# Side-chain swaps in a nanobody against an acyltransferase domain

The starting design is a 125-residue nanobody that sets all three binding loops (CDRs) against a phospholipid/glycerol acyltransferase domain-containing protein from Pseudomonadota. All structures and binding effects here are computed, not measured.

Target: MFRYLVNKFIKLDYVKDLYKEKYDELKQTHNFWAKVLEYLKITYSVNSLENIPDKGPVIIVSNHPFGLLDGLIISSIVSNIRNDYRILINQEITQIDLIKKYLLPIKFSEITEDIKNNIKSKKNAIKFVNDGGLLILFPSGEVATSKFIFDEPKERNWKPLVGSIIKKTDCKIIPVYFKGKNSFLFQAIGFLSDPLRRVLFIRELLNKSKNNFSLKIGKSINSKKFIDWNNSRVADYLKKQVLELN

Starting design: EVQLVESGGGLVQPGGSLRLSCAASGFRFKAFFLSWVRQAPGKGLEWIGRIFNPENILYNPSLKSLVTISRDNSKNTLYLQMNSLRAEDTATYYCAREKELHMRPDGNIDELAYWGQGTTVTVSS

Structure prediction before any mutation:
Amino acid sequence: MFRYLVNKFIKLDYVKDLYKEKYDELKQTHNFWAKVLEYLKITYSVNSLENIPDKGPVIIVSNHPFGLLDGLIISSIVSNIRNDYRILINQEITQIDLIKKYLLPIKFSEITEDIKNNIKSKKNAIKFVNDGGLLILFPSGEVATSKFIFDEPKERNWKPLVGSIIKKTDCKIIPVYFKGKNSFLFQAIGFLSDPLRRVLFIRELLNKSKNNFSLKIGKSINSKKFIDWNNSRVADYLKKQVLELN
Amino acid sequence: EVQLVESGGGLVQPGGSLRLSCAASGFRFKAFFLSWVRQAPGKGLEWIGRIFNPENILYNPSLKSLVTISRDNSKNTLYLQMNSLRAEDTATYYCAREKELHMRPDGNIDELAYWGQGTTVTVSS
């Protein structure tokens, strides 16, 4: 089954043809993300949705249990509230033209060259928030994983980057807890660089399972709380606030 | 405090039309599905449909051709338009809201936590 699915979705022409088939529908919809979730037959439940402001500067911080799916769901929710948002996300995903305007590309690594390339994206994120926009970010920089196939996946340590962005902003920080744990097959999605192939692979992976996901939205935290904190302390504190929503 | 107040009920002749309204307060109206439910005399609750926005409206399949649900977020008001009314449409009509946002393709009366007092529609000659 896994080999069949991989072979089916490595053909670039098939993926491009499916995207072309759906393109006009996706282009005309108000909420691109909601249409992708409909295609994936994914449902979700959210409590305390009112905690996300419908205007003004906001940073949403969330754990990252399912990779691309986490971004799809949170972006769908935010798109129903406001359209002035950006997502700090892995650079490979920026190739989808209909969502490119919502993306701020970043590489979550400790390699010096990647840190230098991220300076511009960090400055853009800070300016966007301080201009009144909403920023979505997953501070771990990677999907929750396990060391061994039989171990439970765990949320990775959050990168100090989240602290460095927040301390230069004047905004409301909204913690979001995405409930759930991935399977080993879900982790394999990370080997696919093409976002369209990731969507198709997720659809095939979830075809025989329950597809309802639960999110909890916490109360806002004023970014000024952190003005004298070091970046790692901010990251650790926000990770704790998110995970305690469980 | 979440409040939902229905209005627009009354006596109407068979074949007539009626628009019900539901005034909402105490919550961010646009952030939730709003639902219509009815109860005919001596019968159980019947889910009519729900709306989040114009692109996300879900109807009971048996009622889909008879009703139109809309909302006006600037007035915090939910609407139910009913046409070609028959005697079996005689019922008390309620608007309702779930406690949480459930983005799914079906309605579930058991998830409705906040209810209005209802407005009564009588279809009679």

Numbering runs sequentially along each chain, not by an antibody scheme. In CDR3, binder Leu101 and Met103 pair backbone to backbone with target strand residues Val46 and Tyr44. CDR1 meets target Leu49, Glu50 and Asp54, while CDR2 reaches target Thr29, His30 and Asn80.

Each variant swaps binder residues in the current lead, the best design so far.

## Lys30His + Leu101Trp

Lys30 forms a salt bridge with target Asp54, and Leu101 rests against target Val46 and Leu49. Do these swaps impair binding?

Prediction: Yes, severely. No reliable pose emerges, so neither swap can be singled out.

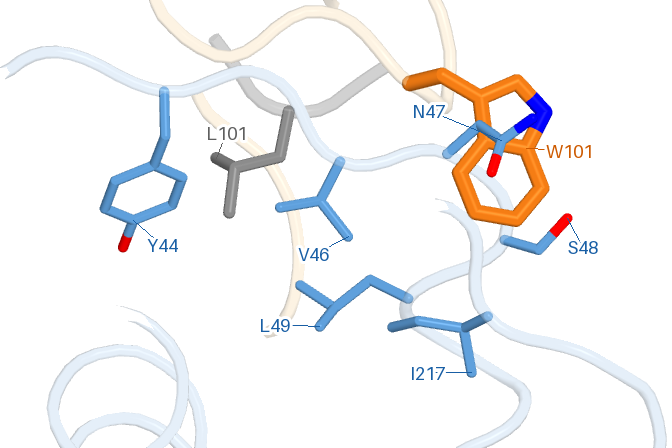
Leu101Trp overlaid on the earlier pose, with the old side chain gray, the new one orange and target residues, including Val46 and Leu49, blue. Throughout, dashed lines are the polar contacts of just the one model drawn; only those that persist from model to model count as bonds in the text.

## Phe52Leu + His102Thr

Phe52 touches target Asn80, and His102 hydrogen-bonds to target Ser45. Does this variant weaken or strengthen the association?

Prediction: It weakens it greatly. The binder's placement becomes uncertain, leaving no contacts to explain why.

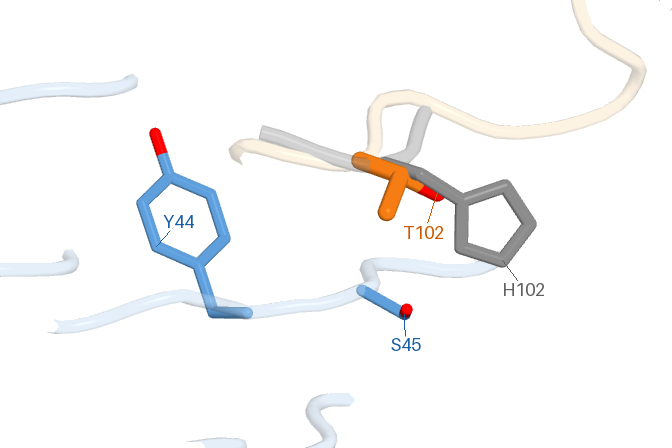
His102Thr beside target Tyr44 and Ser45.

## Ala31Ile + Pro105Tyr

Ala31 contacts target Leu49, while Pro105 only grazes target Thr43. How do these swaps affect affinity?

Prediction: Affinity rises sharply, and this becomes the current lead. Ile31 additionally reaches target Glu50. Tyr105 lies across target Glu38, Lys41, Ile42 and Thr43, hydrogen-bonding to the backbone of Glu38 and Ile42. Both larger side chains plausibly cover unused surface, though their contributions cannot be separated.

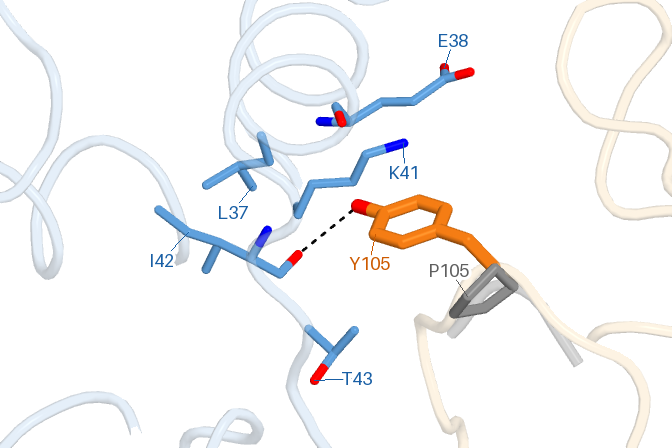
Pro105Tyr among target Glu38, Lys41, Ile42 and Thr43.

## Ile31Trp + His102Gln

Ile31 sits against target Leu49 and Glu50, and His102 hydrogen-bonds to target Ser45. Would this be a stronger or weaker candidate?

Prediction: Weaker, it seems. Trp31 extends to target Asp54 and Ile81, and binder Lys30 regains its salt bridge. However, Gln102 touches Ser45 without bonding, and binder Arg28 loses its hydrogen bond to target Ile52. These losses may outweigh the gains.

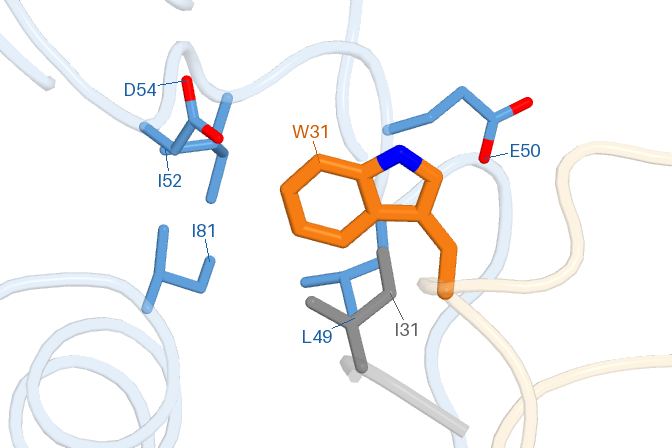
Ile31Trp near target Leu49, Glu50, Asp54 and Ile81.

## Arg28Val + Glu55Lys

Arg28 hydrogen-bonds to the target backbone at Glu50 and Ile52, as Glu55 does at His30. Is binding impaired?

Prediction: Yes, badly, with no dependable pose. Removing a hydrogen-bond donor and reversing a charge could each contribute.

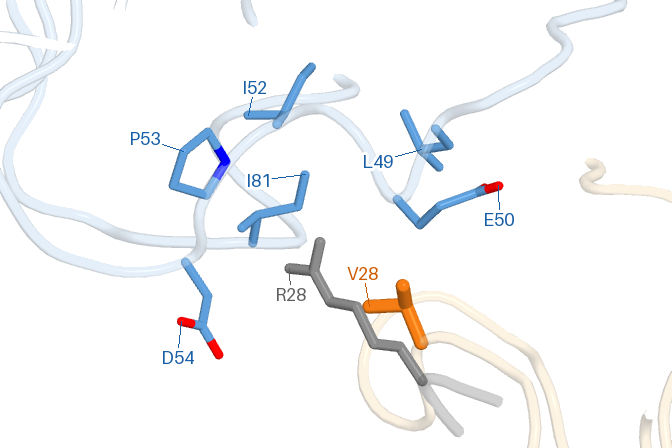
Arg28Val beside target Glu50, Ile52 and Asp54.

## Leu101Phe

Leu101 nestles among target Tyr44, Val46 and Leu49. Does phenylalanine weaken or strengthen the association?

Prediction: It strengthens it, and the swap is carried forward. Phe101 keeps the same neighbors and backbone pairing, although binder Tyr105 loses its bond to target Glu38. The larger ring probably fills this hydrophobic patch better.

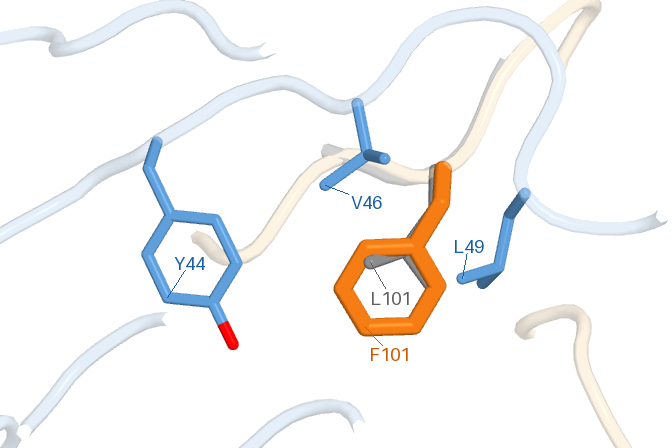
Leu101Phe among target Tyr44, Val46 and Leu49.

## Arg28Phe

Arg28 hydrogen-bonds to the backbone of target Glu50 and Ile52. What does phenylalanine do to affinity?

Prediction: Affinity decreases. Phe28 leans on target Asp54 but cannot make those bonds, and binder Ile31 loses contact with Glu50. This acidic stretch seems to prefer a positively charged hydrogen-bond donor.

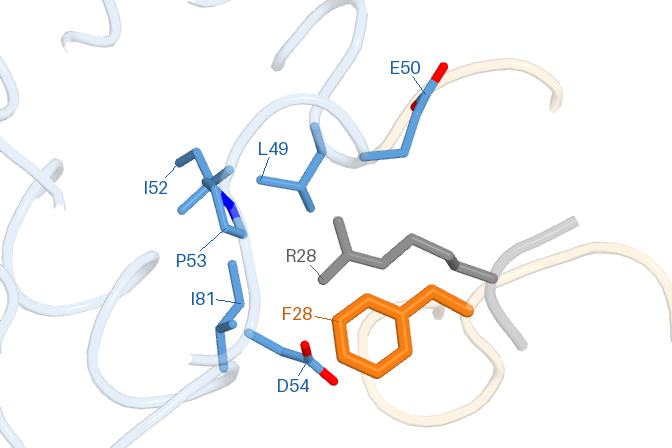
Arg28Phe near target Glu50, Ile52 and Asp54.

## Lys30Ile + Tyr105Gln

Lys30 bonds to the backbone of target Ile81, while Tyr105 covers target Glu38 and Lys41 through Thr43. Is this candidate stronger or weaker?

Prediction: Much weaker, it seems. Ile30 finds no lasting contact, Gln105 merely brushes Glu38, and binder Glu100 loses its bond to target Ser48. Loosening both loops together probably explains the drop.

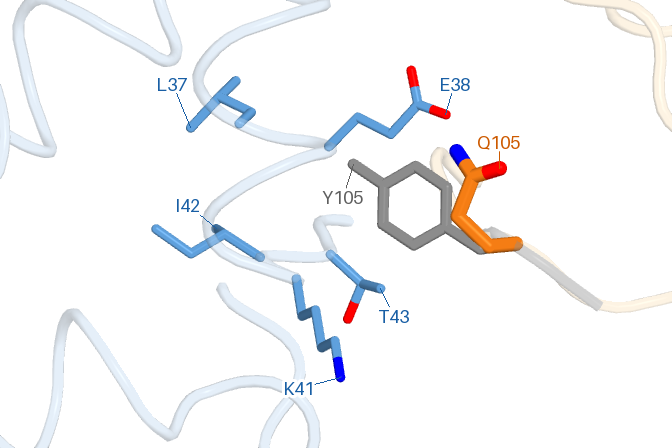
Tyr105Gln beside target Glu38, Lys41 and Ile42.

## Arg28Tyr + Met103Leu

Arg28 bonds to the target backbone at Glu50 and Ile52, and Met103 pairs with and lies against target Tyr44. Does binding suffer?

Prediction: Yes, heavily. Without a trustworthy pose, the cause remains unresolved.

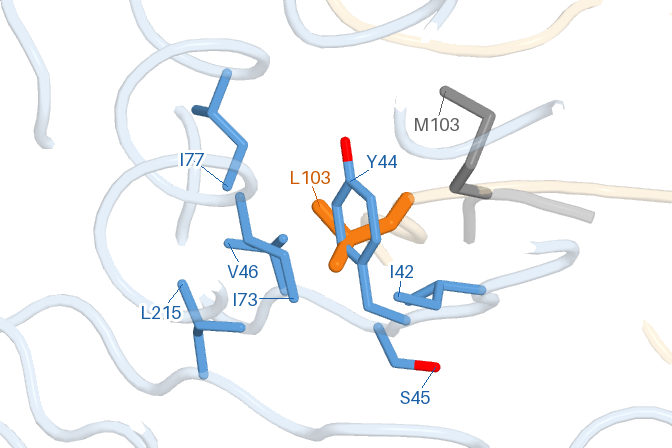
Met103Leu overlaid on the earlier pose, near target Ile42, Tyr44 and Val46.

## Glu100Ile

Glu100 touches target Asn47 and bonds to the Ser48 backbone, but sits near the target's similarly charged Glu50. Does isoleucine weaken or strengthen the association?

Prediction: It does neither, so the current lead stays. Ile100 contacts target Val46 and Asn47, while binder Lys30 loses its bond to target Ile81. Relief from repulsion may offset the lost hydrogen bonds.

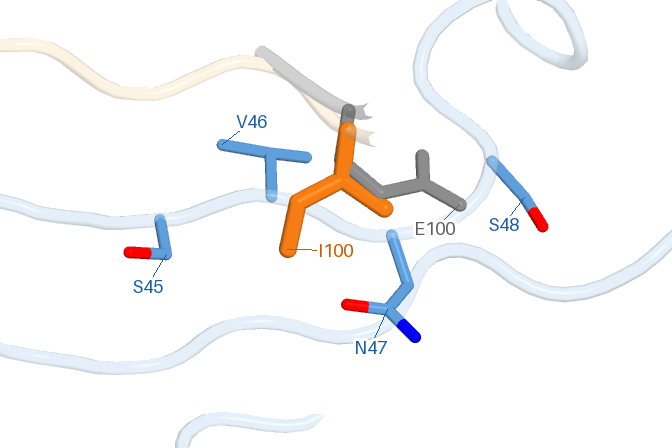
Glu100Ile alongside target Val46, Asn47 and Ser48.

## Glu55Asn + Tyr105His

Glu55 hydrogen-bonds to target Thr29 and His30, and Tyr105 spans the patch around target Ile42. How does affinity respond?

Prediction: It falls steeply. Asn55 scarcely reaches His30. His105 keeps the Ile42 backbone bond but packs against only target Glu38 and Lys41. Reduced contact at either site could be responsible.

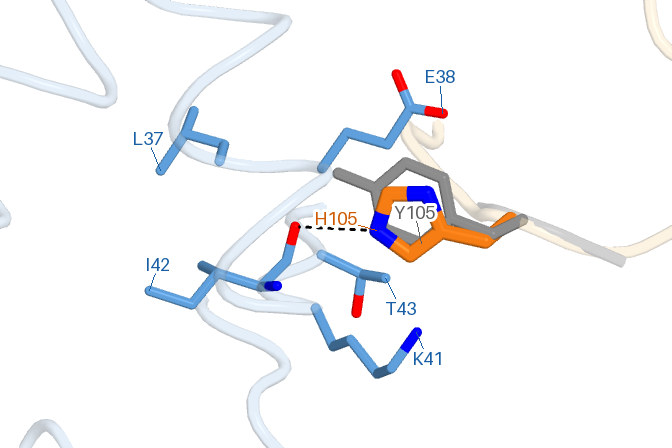
Tyr105His near target Glu38, Lys41 and Ile42.

## Arg28Tyr + Glu55Arg

Arg28 holds the target backbone at Glu50 and Ile52, while Glu55 bonds to target Thr29 and His30. Would this candidate be stronger or weaker?

Prediction: Far weaker, apparently. Tyr28 hydrogen-bonds to target Asp54 instead, and Arg55 simply rests on His30. Binder Lys30, Glu100 and His102 also lose hydrogen bonds, suggesting disruption across the interface.

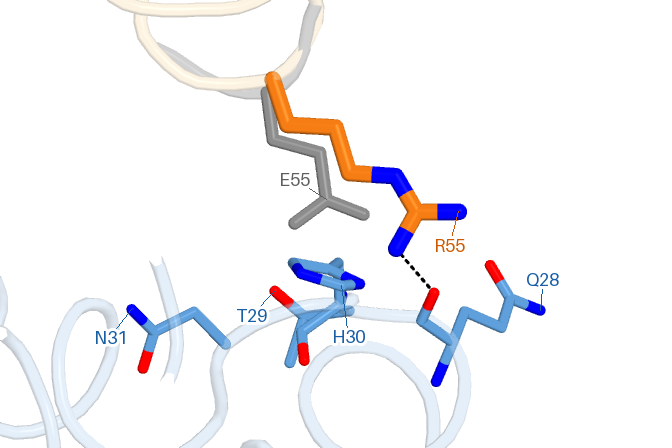
Glu55Arg beside target Thr29 and His30.

## Glu55Arg

Glu55 bonds to target Thr29 and the His30 backbone. Does this swap alone impair binding?

Prediction: Yes, though less than when paired with Arg28Tyr. Arg55 only skims target Gln28 and Thr29. This loop likely suits a shorter side chain that accepts hydrogen bonds.

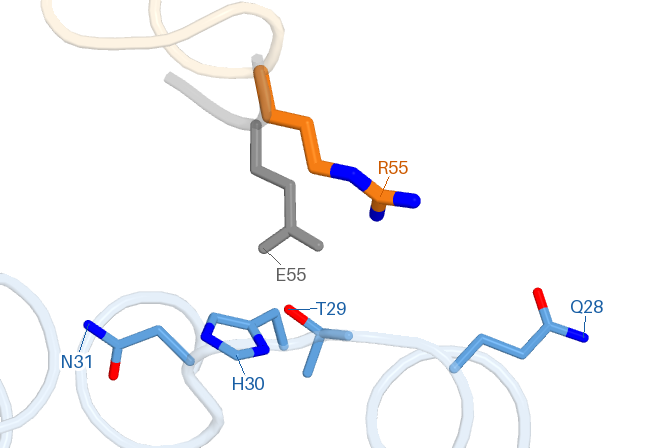
Glu55Arg near target Gln28, Thr29 and His30.

## Ile31Tyr + Phe52Leu

Ile31 contacts target Leu49 and Glu50, and Phe52 meets target Asn80. Does the association weaken or strengthen?

Prediction: It strengthens, making this the current lead. Tyr31 adds packing against target Asp54 and Ile81 and bonds to the target backbone at Ile52 and Asp54. Leu52 still meets Asn80, and binder Arg28 trades its Ile52 bond for a salt bridge with Asp54. The richer CDR1 network may help, but neither swap is isolated.

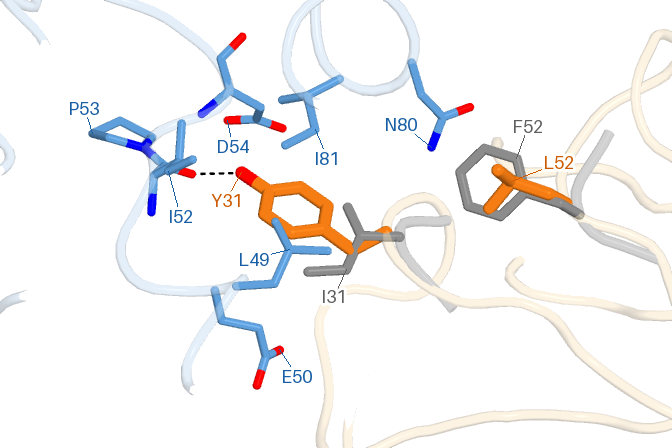
Ile31Tyr + Phe52Leu with target Ile52, Asp54, Asn80 and Ile81.

## His102Trp + Tyr105Arg

His102 bonds to target Ser45, while Tyr105 covers its patch and bonds to the target backbone at Leu37 and Ile42. What happens to affinity?

Prediction: Nothing discernible, and the swaps are not kept. Trp102 rests on Ser45, Arg105 touches target Lys41 and bonds to its backbone, and binder Arg104 gains contact with target Thr43. These contacts may compensate for those lost.

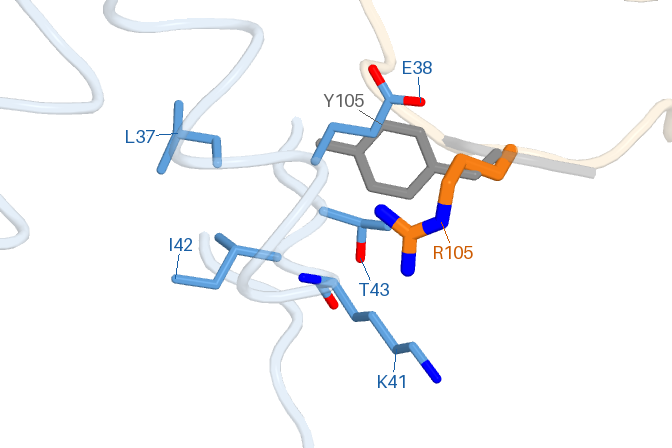
Tyr105Arg beside target Leu37, Lys41 and Ile42.

## Phe27Asn

Phe27 makes only glancing contact with target Glu50. Does asparagine give a stronger or weaker candidate?

Prediction: Neither; it seems equivalent, and the current lead stands. Asn27 has no stable partner and nearby contacts shift, consistent with a peripheral position.

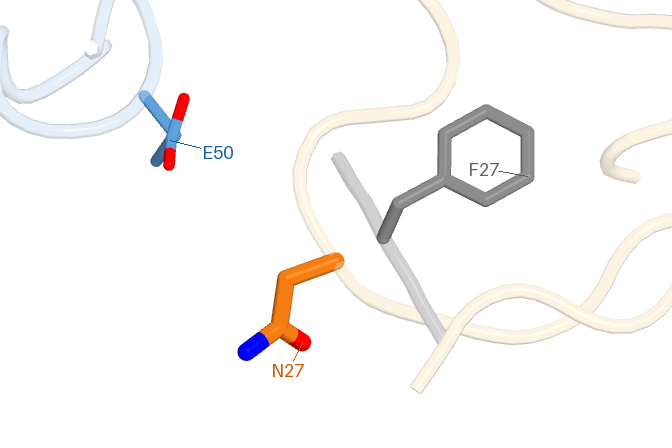
Phe27Asn near target Glu50.

## Tyr31Ile + Pro54Gly

Tyr31 bonds to the target backbone at Ile52 and Asp54, while binder Pro54 has no persistent target contact. Is binding impaired?

Prediction: No, it is preserved, though the current lead is retained. Ile31 touches only target Leu49 and Glu50, and Gly54 remains unengaged. Binder Arg28 regains its Ile52 bond, perhaps making up for the missing tyrosine.

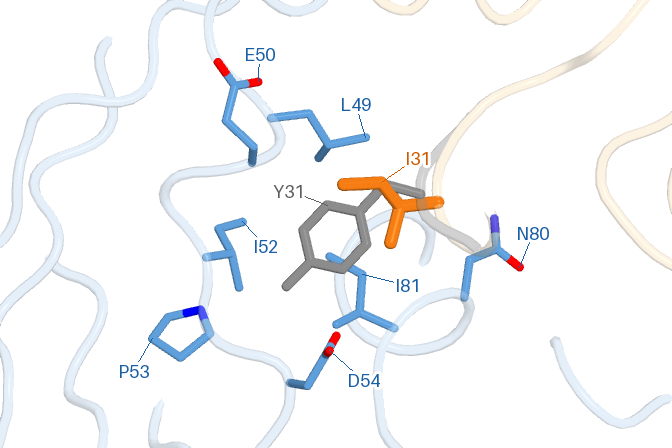
Tyr31Ile among target Leu49, Glu50, Ile52 and Asp54.

## Which design comes out on top?

The best design carries Ala31Tyr + Phe52Leu + Leu101Phe + Pro105Tyr. Its interface is confidently modelled, and it is predicted to bind far better than the start.

Final design: EVQLVESGGGLVQPGGSLRLSCAASGFRFKYFFLSWVRQAPGKGLEWIGRILNPENILYNPSLKSLVTISRDNSKNTLYLQMNSLRAEDTATYYCAREKEFHMRYDGNIDELAYWGQGTTVTVSS

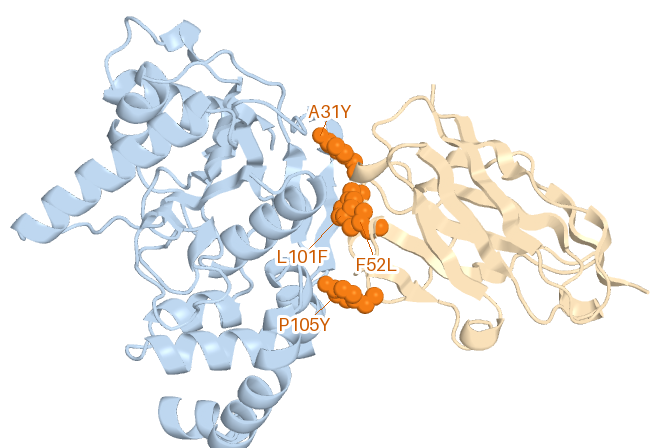
The whole final complex, with the target pale blue, the binder pale orange and side chains that differ from the start as orange spheres.

## What does this target want from a binder?

The predictions favor a CDR3 that pairs with the target strand through binder positions 101 and 103, with phenylalanine at 101 against target Tyr44, Val46 and Leu49. On either side, they favor binder Arg28 donating hydrogen bonds to the acidic stretch and binder Glu55 engaging the loop at target His30. Single swaps support Phe101, Arg28 and Glu55.

Paired swaps suggest, less firmly, isoleucine or tyrosine at binder position 31, and a large side chain at 105 that both packs and bonds to the target backbone: tyrosine, or arginine alongside Trp102. Binder positions 27 and 100 appear tolerant.

The predictions argue against phenylalanine at 28 and arginine at 55. Replacing binder Lys30, shrinking Tyr105, or placing tryptophan at 31 or 101 also warrants caution, although each appears only alongside another swap.